Client: A phenylalanine sits among acidic loops on my target, a DUF4232 domain-containing protein from Streptomyces. What suits a site like that?

Target: MDCTEDLLTVVVKKVSSPVNHLLIEAVNKGSRTCVLYEFPYMRFTADREEPVEPVEDSSPNAVVTLVPGATAYAGVTTASTDGSGAASGHRATTFGLVMLTEEDGGDQTEAQIPLPGGSLYVEDDSARVTYWQVSRGDALMW

Starting nanobody: QVQLQESGGGLVQPGGSLRLSCAASGTTSGLSLAGWYRQAPGKERELVASIISRDTTRYAESVEGRFTISRDNVKNTLYLQMNSLKPEDTAMYYCRDILTQSWGQGTQVTVSS

Predicted starting complex, target first:
């Protein structure tokens, strides 16, 4: 079965290294194993046409599955370090999340996930998200 | 409310081409997460192609290399270019805006000699 947002506890953490990174942790709170597809579909600005773009090179070699109680990870780069994305910069309090499935999200509605610390500076044009990973180390190396 | 209007279906010979269009009204999102689905008689509805992001599209294995999905954000329209059509592509084709959970009424594609 596909991992949908209602089967997961999603927590977002700010990390001290690398800079300008968030860590998304998704825990299977259900009683059955589910499948994670590709990457979290996410956007910081609700009426923006384009979501945060994935880091294609972070695609794992194998399908990521979550047994009950297991955690998967995605790393998010929120902003550039050289000022190149500053024109798209703003403070966000949440991001919209859709869990991709074999049918591209099924019947899910876009969930609003709180950002740590109440708000964060983000750059919509510079932000990137990894594919789902089985370890936090793999999620944070991008 | 979002309304989706498909067009471009029809009868075509094997090897032919069709271009489906899906015009969206009542939204400003530009069909950010959207796709084309099809349902043949006696079969379940299946995903054909989708746009997930600017640089990320998905295709069913049976249509990859033959079909191309695209989007025109100015016209708020999703397209499916179907080339090298086969009889097994015969189906009712539906567009879907996943973020609003909206479906069109469908357009029939029939590939027959």
């Amino acid at each position: 079965m596909d991992c949908t947002e209602d089967l997961l506890t999603v927590v977002v953490k700010k990390v001290s290294s690398p800079v300008n990174h968030l860590l998304i942790e998704a825990v299977n709170k259900g009683s059955r194993t589910c499948v994670l597809y590709e990457f979290p579909y996410m956007r910081f600005t609700a009426d923006r046409e384009e979501p945060v773009e994935p880091v294609e090179d972070s695609s794992p070699n194998a399908v990521v599955t979550l047994v009950p109680g297991a955690t998967a990870y995605a790393g998010v780069t929120t902003a550039s370090t050289d000022g190149s994305g500053a024109a798209s910069g703003h403070r966000a309090t949440t991001f919209g999340l859709v869990m991709l499935t074999e049918e591209d999200g099924g019947d899910q509605t876009e969930a609003q996930i709180p950002l740590p610390g109440g708000s964060l500076y983000v750059e919509d044009d510079s932000a990137r998200v990894t594919y789902w990973q089985v370890s936090r180390g793999d999620a944070l190396m991008w | 409310q979002v309304q989706l209007q498909e067009s471009g279906g029809g009868l075509v010979q094997p090897g032919g081409s069709l271009r489906l269009s899906c015009a969206a009204s009542g939204t400003t999102s530009g069909l950010s997460l959207a796709g084309w689905y099809r349902q043949a008689p006696g079969k379940e509805r299946e995903l054909v192609a989708s746009i997930i992001s600017r640089d990320t599209t998905r295709y069913a294995e049976s249509v990859e290399g033959r079909f191309t999905i695209s989007r025109d954000n100015v016209k708020n329209t999703l397209y499916l270019q179907m080339n090298s059509l086969k009889p097994e592509d015969t189906a009712m084709y539906y567009c879907r805006d996943i973020l609003t959970q909206s479906w069109g009424q469908g357009t029939q594609v029939t590939v027959s000699s």

Consultant: The structures and binding effects here are all computed, with nothing measured. Numbering is sequential along each chain, not an antibody scheme. Replacements are always in the binder, and "the parent" is the best design so far.

Client: Binder I52 rests on target F39 and L100, and binder R96 pairs with target D107. Would I52A+R96Y make the complex more or less stable?

Consultant: Far less stable, by prediction, with no reliable binding pose. Lost hydrophobic contact, the lost salt bridge or both could be responsible.

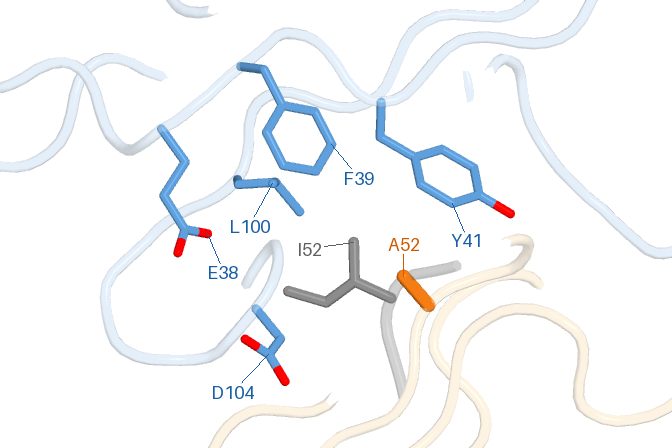
I52A overlaid on the parent's pose near target F39 and L100, with the old side chain gray, the new orange and target residues blue. Here and below, any dashes link polar atoms that lie close in one sampled model; only those that persist from model to model count as bonds in the text.

Client: Should I expect I52M alone, at that same patch, to change binding?

Consultant: Yes, it is predicted to be much worse, again without a dependable pose. Methionine is hydrophobic too, so a branched shape may matter.

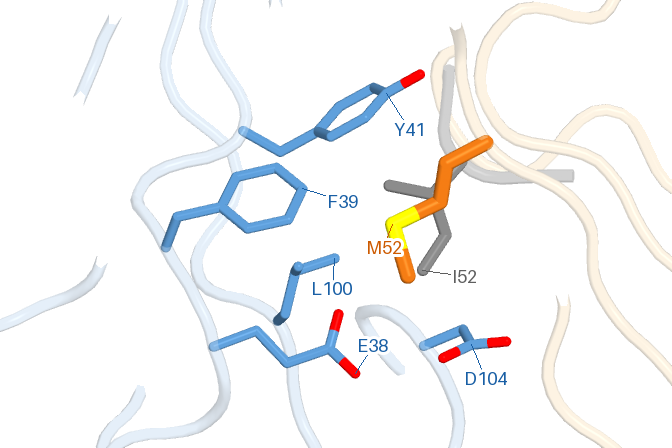
I52M beside target F39, Y41 and L100.

Client: Binder S53 touches target P51 and hydrogen-bonds to target E53, which binder D55 also approaches. Which binds more tightly, S53F+D55S or the parent?

Consultant: The parent, by a wide predicted margin. The mutant cannot be placed with confidence. Phenylalanine may crowd the loop, though the replacements aren't separated.

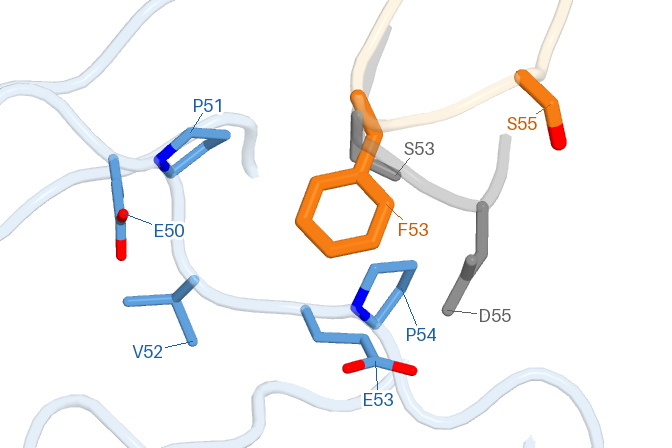
S53F+D55S beside target P51, E53 and P54.

Client: Binder D55 faces that like charge, and I98 lies against target D104 and G105. What would D55R+I98V do to stability?

Consultant: The modelled complex is more stable, so this becomes the parent. R55 lies against target E53, although near target R128, and binder V98 keeps the G105 contact. Relieving repulsion between acids plausibly helps, but the valine may contribute.

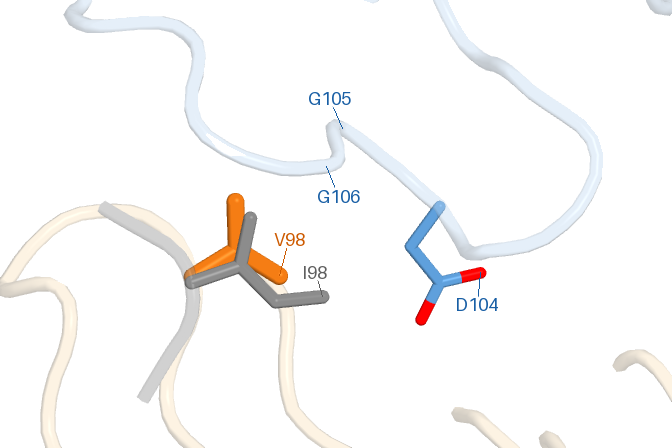
I98V beside target D104, G105 and G106.

Client: Binder R55 touches target E53, while R96 bonds to target D107 and the G106 backbone. Would R55I+R96Y leave binding intact?

Consultant: No, predicted binding worsens. I55 touches target E56, and Y96 keeps the backbone bond but loses the salt bridge. Removing two positive charges probably suits this acidic surface poorly.

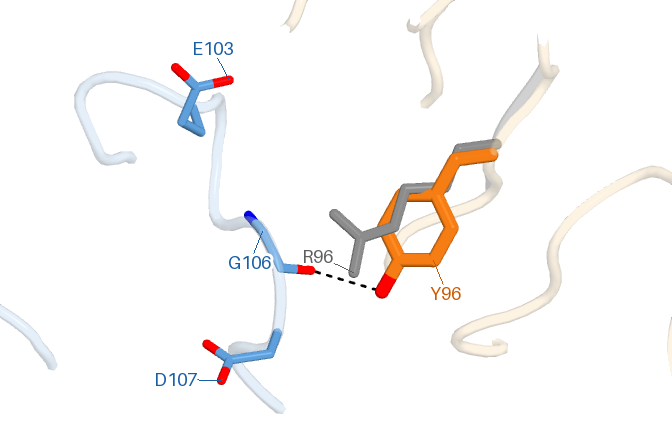
R96Y beside target E103, G106 and D107.

Client: Binder R58 forms salt bridges with target E38 and D104, and Q101 bonds to the target backbone at G106 and Q108. How does R58H+Q101R compare with the parent?

Consultant: The parent is predicted to bind more tightly. H58 manages only a hydrogen bond to target E38, and R101 merely grazes target D107 and T109. Either set of lost bonds could explain it.

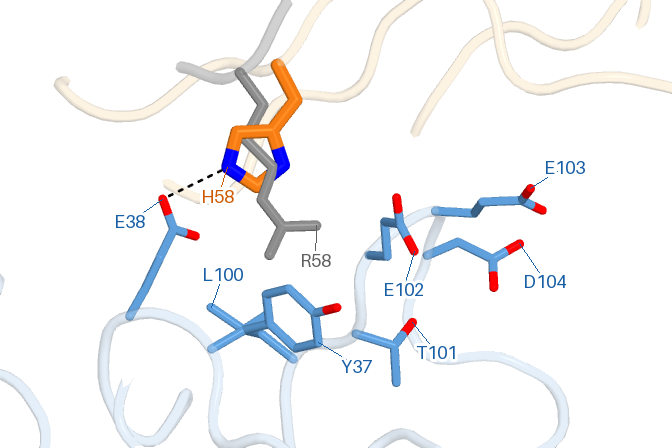
R58H beside target E38, T101 and D104.

Client: Binder T56 touches target F39 and hydrogen-bonds to target E56. Would T56V raise or lower stability?

Consultant: It raises computed stability and is carried forward. Valine gives up the hydrogen bond but nestles against target F39 and P54. Swapping a hydroxyl for a methyl likely suits those nonpolar rings.

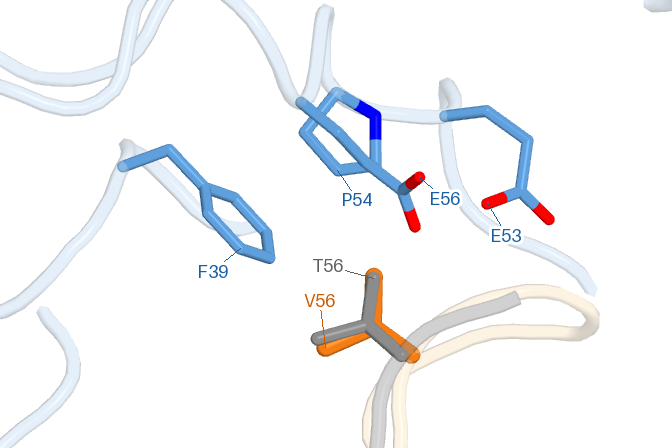
T56V beside target F39, P54 and E56.

Client: Binder T28 and G30, in CDR1, have no lasting target contact. Should T28I+G30N change binding?

Consultant: Expect it to stay about the same, so the parent remains. I28 still reaches nothing consistently, and N30 only brushes target R48. Both seem peripheral.

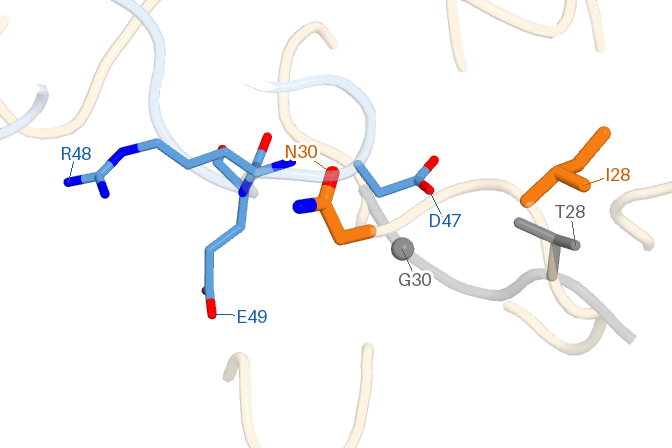
T28I+G30N with target D47, R48 and E49.

Client: Binder R55 bonds through its backbone to target E53, and V56 covers target F39 and P54. Which holds tighter, R55H+V56P or the parent?

Consultant: The parent, by far, in the predictions. H55 shifts to target P54 and E56, P56 loses steady contact, and binder residues 53 to 55 lose their hydrogen bonds to target E53. Proline may distort CDR2, though histidine could share the blame.

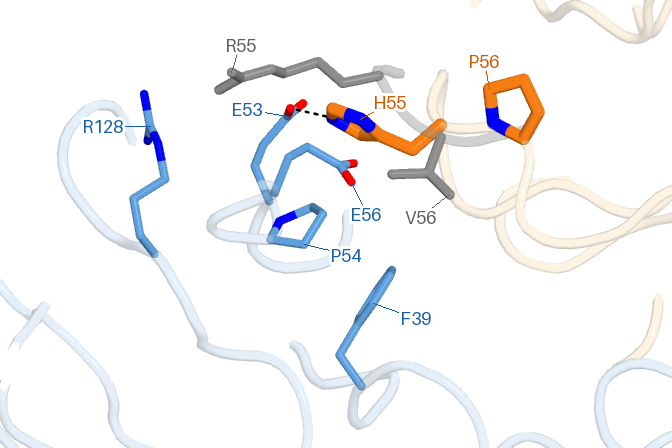
R55H+V56P beside target F39, E53, P54 and E56.

Client: With binder I52 on target F39 and L100, and R55 on target E53, would I52L+R55N make the complex more or less stable?

Consultant: More stable, as modelled, making it the new parent. L52 also reaches target E38, and N55 adds a side-chain hydrogen bond to target E53 while removing the charge near target R128. Either or both may help.

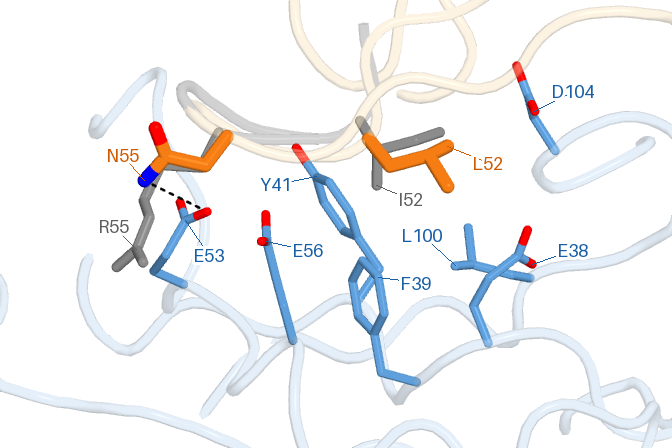
I52L+R55N beside target E38, F39, E53 and L100.

Client: Binder S32 skims target Y41, R43 and E49, while L52 contacts target E38, F39 and L100. Does S32T+L52I leave binding intact?

Consultant: Yes, predicted binding is similar, and the parent stays. T32 bonds to target Y41 and touches E50 and P51, while I52 keeps leucine's partners. Both branched isomers appear acceptable here.

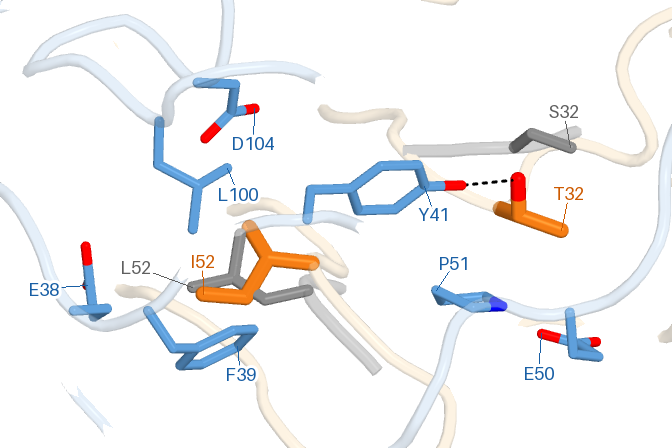
S32T+L52I beside target F39, Y41, P51 and L100.

Client: Binder S32 makes those light contacts, and N55 hydrogen-bonds to target E53. Which binds more tightly, S32N+N55R or the parent?

Consultant: Neither; they are computed to be about equivalent, so the parent stays. N32 bonds to target R43 and the E49 backbone, while R55 loses the side-chain bond. These effects may be small or may cancel.

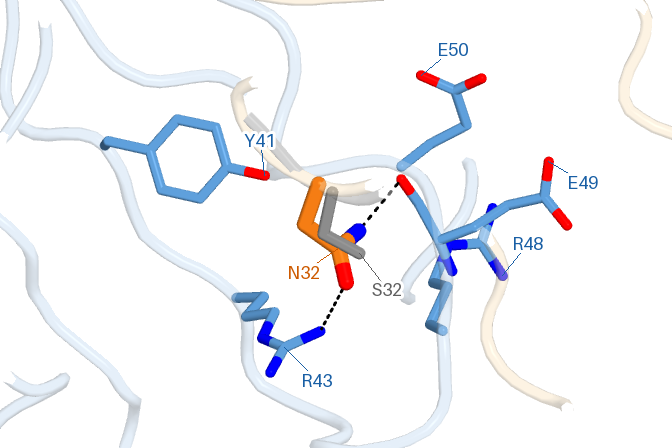
S32N beside target Y41, R43 and E49.

Client: Binder S53 sits against target P51 and P54 and bonds to target E53. How would S53D affect stability?

Consultant: The predicted complex is less stable. D53 still touches both prolines, but loses the hydrogen bond and puts a negative charge near target E50 and E53. Repulsion is the likely cost.

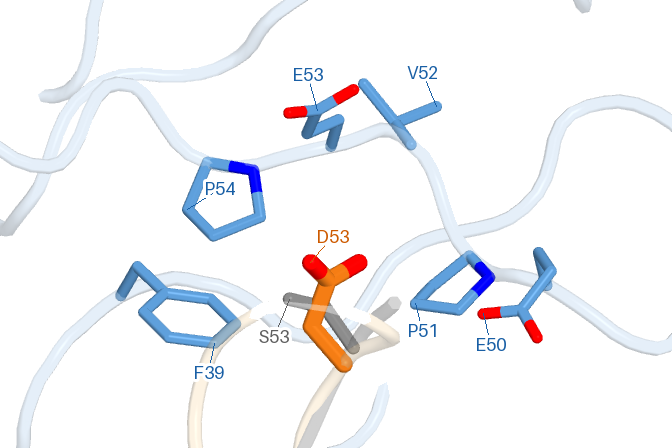
S53D beside target E50, P51, E53 and P54.

Client: Should N55R alone change binding, given asparagine's bond to target E53?

Consultant: It is expected to leave binding intact, and the parent keeps N55. Arginine retains the backbone bond and packing with E53, so asparagine's extra bond seems dispensable.

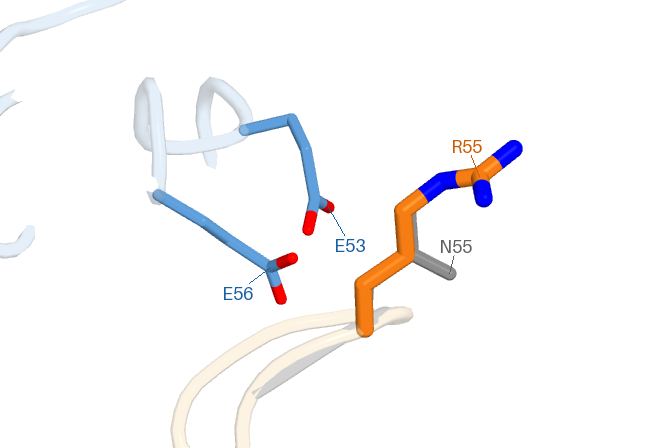
N55R beside target E53 and E56.

Client: Binder L99 leans on target E110. Is L99I or the parent the tighter binder?

Consultant: Neither, by prediction, so L99 stays. I99 touches target Y41 instead, apparently an even trade.

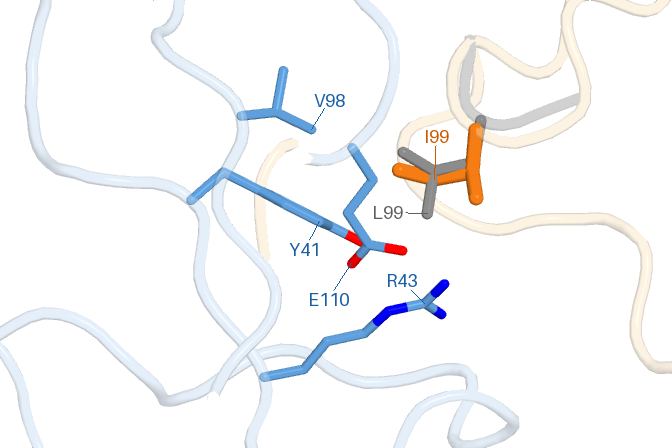
L99I beside target Y41 and E110.

Client: Binder L33 contacts target Y41, V98, L100 and D104, and L52 contacts target E38, F39 and L100. Would L33Y+L52R make the complex more or less stable?

Consultant: Much less stable, as computed. Yet Y33 bonds to target D104, and R52 forms salt bridges with target E38 and D104, so the new contacts don't explain it. R52 does leave target F39, and burying larger polar groups may cost more than their bonds repay.

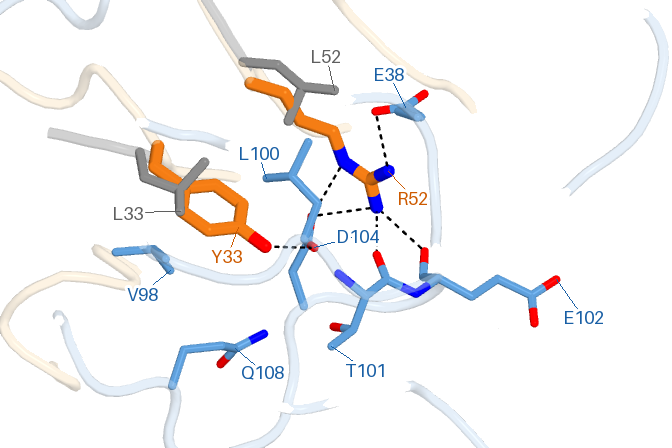
L33Y+L52R beside target E38, V98, L100 and D104.

Client: Binder R54 lies along target E50, with its backbone bonded to target E53. Should I expect R54S to change binding?

Consultant: Yes, greatly for the worse in the prediction, with no trustworthy pose. The long, positive side chain may help seat CDR2 against this acidic loop.

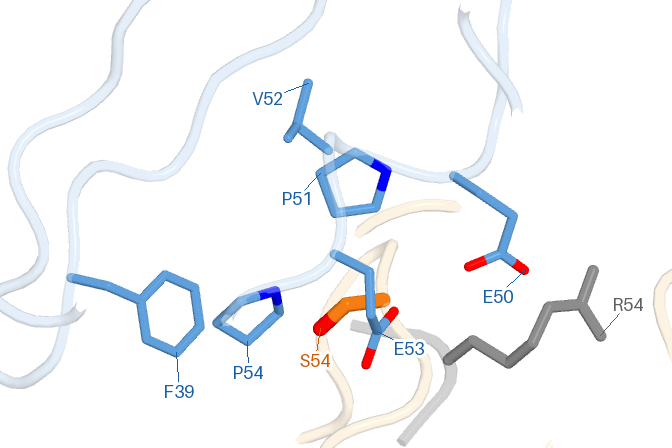
R54S overlaid on the parent's pose near target E50, P51 and E53.

Client: Which design comes out best overall?

Consultant: The one carrying I52L+D55N+T56V+I98V relative to the start. Its predicted binding is far better, and its interface is modelled with confidence.

Sequence: QVQLQESGGGLVQPGGSLRLSCAASGTTSGLSLAGWYRQAPGKERELVASILSRNVTRYAESVEGRFTISRDNVKNTLYLQMNSLKPEDTAMYYCRDVLTQSWGQGTQVTVSS

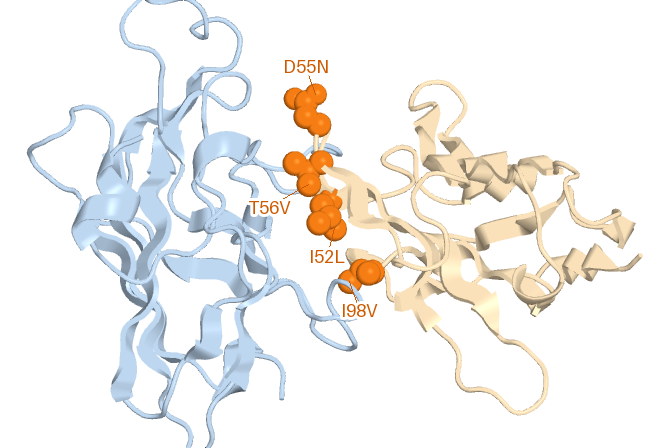
The final complex, with the target pale blue, the binder pale orange and side chains differing from the start as orange spheres.

Client: So what does this target want from a binder?

Consultant: The predictions favor a CDR2 that covers target F39 with branched hydrophobic side chains: leucine or isoleucine at binder position 52, and valine at 56. Around these they favor small, neutral serine at 53, arginine at 54, and asparagine or arginine at 55, facing the target's E50 to P54 loop.

They also support keeping binder L33 against target Y41 and L100, binder R58 paired with target E38 and D104, and binder R96 and Q101 on the target backbone around G106, although that evidence comes only from paired replacements. Binder positions 28, 30, 32 and 99 tolerate the changes tried.

They disfavor methionine at binder position 52, acids facing target E53, and shortening binder R54 to serine. Alanine or arginine at 52, phenylalanine at 53 and proline at 56 are suspect too, each appearing in a poorly ranked double mutant. Extra hydrogen bonds or salt bridges alone do not assure better predicted binding.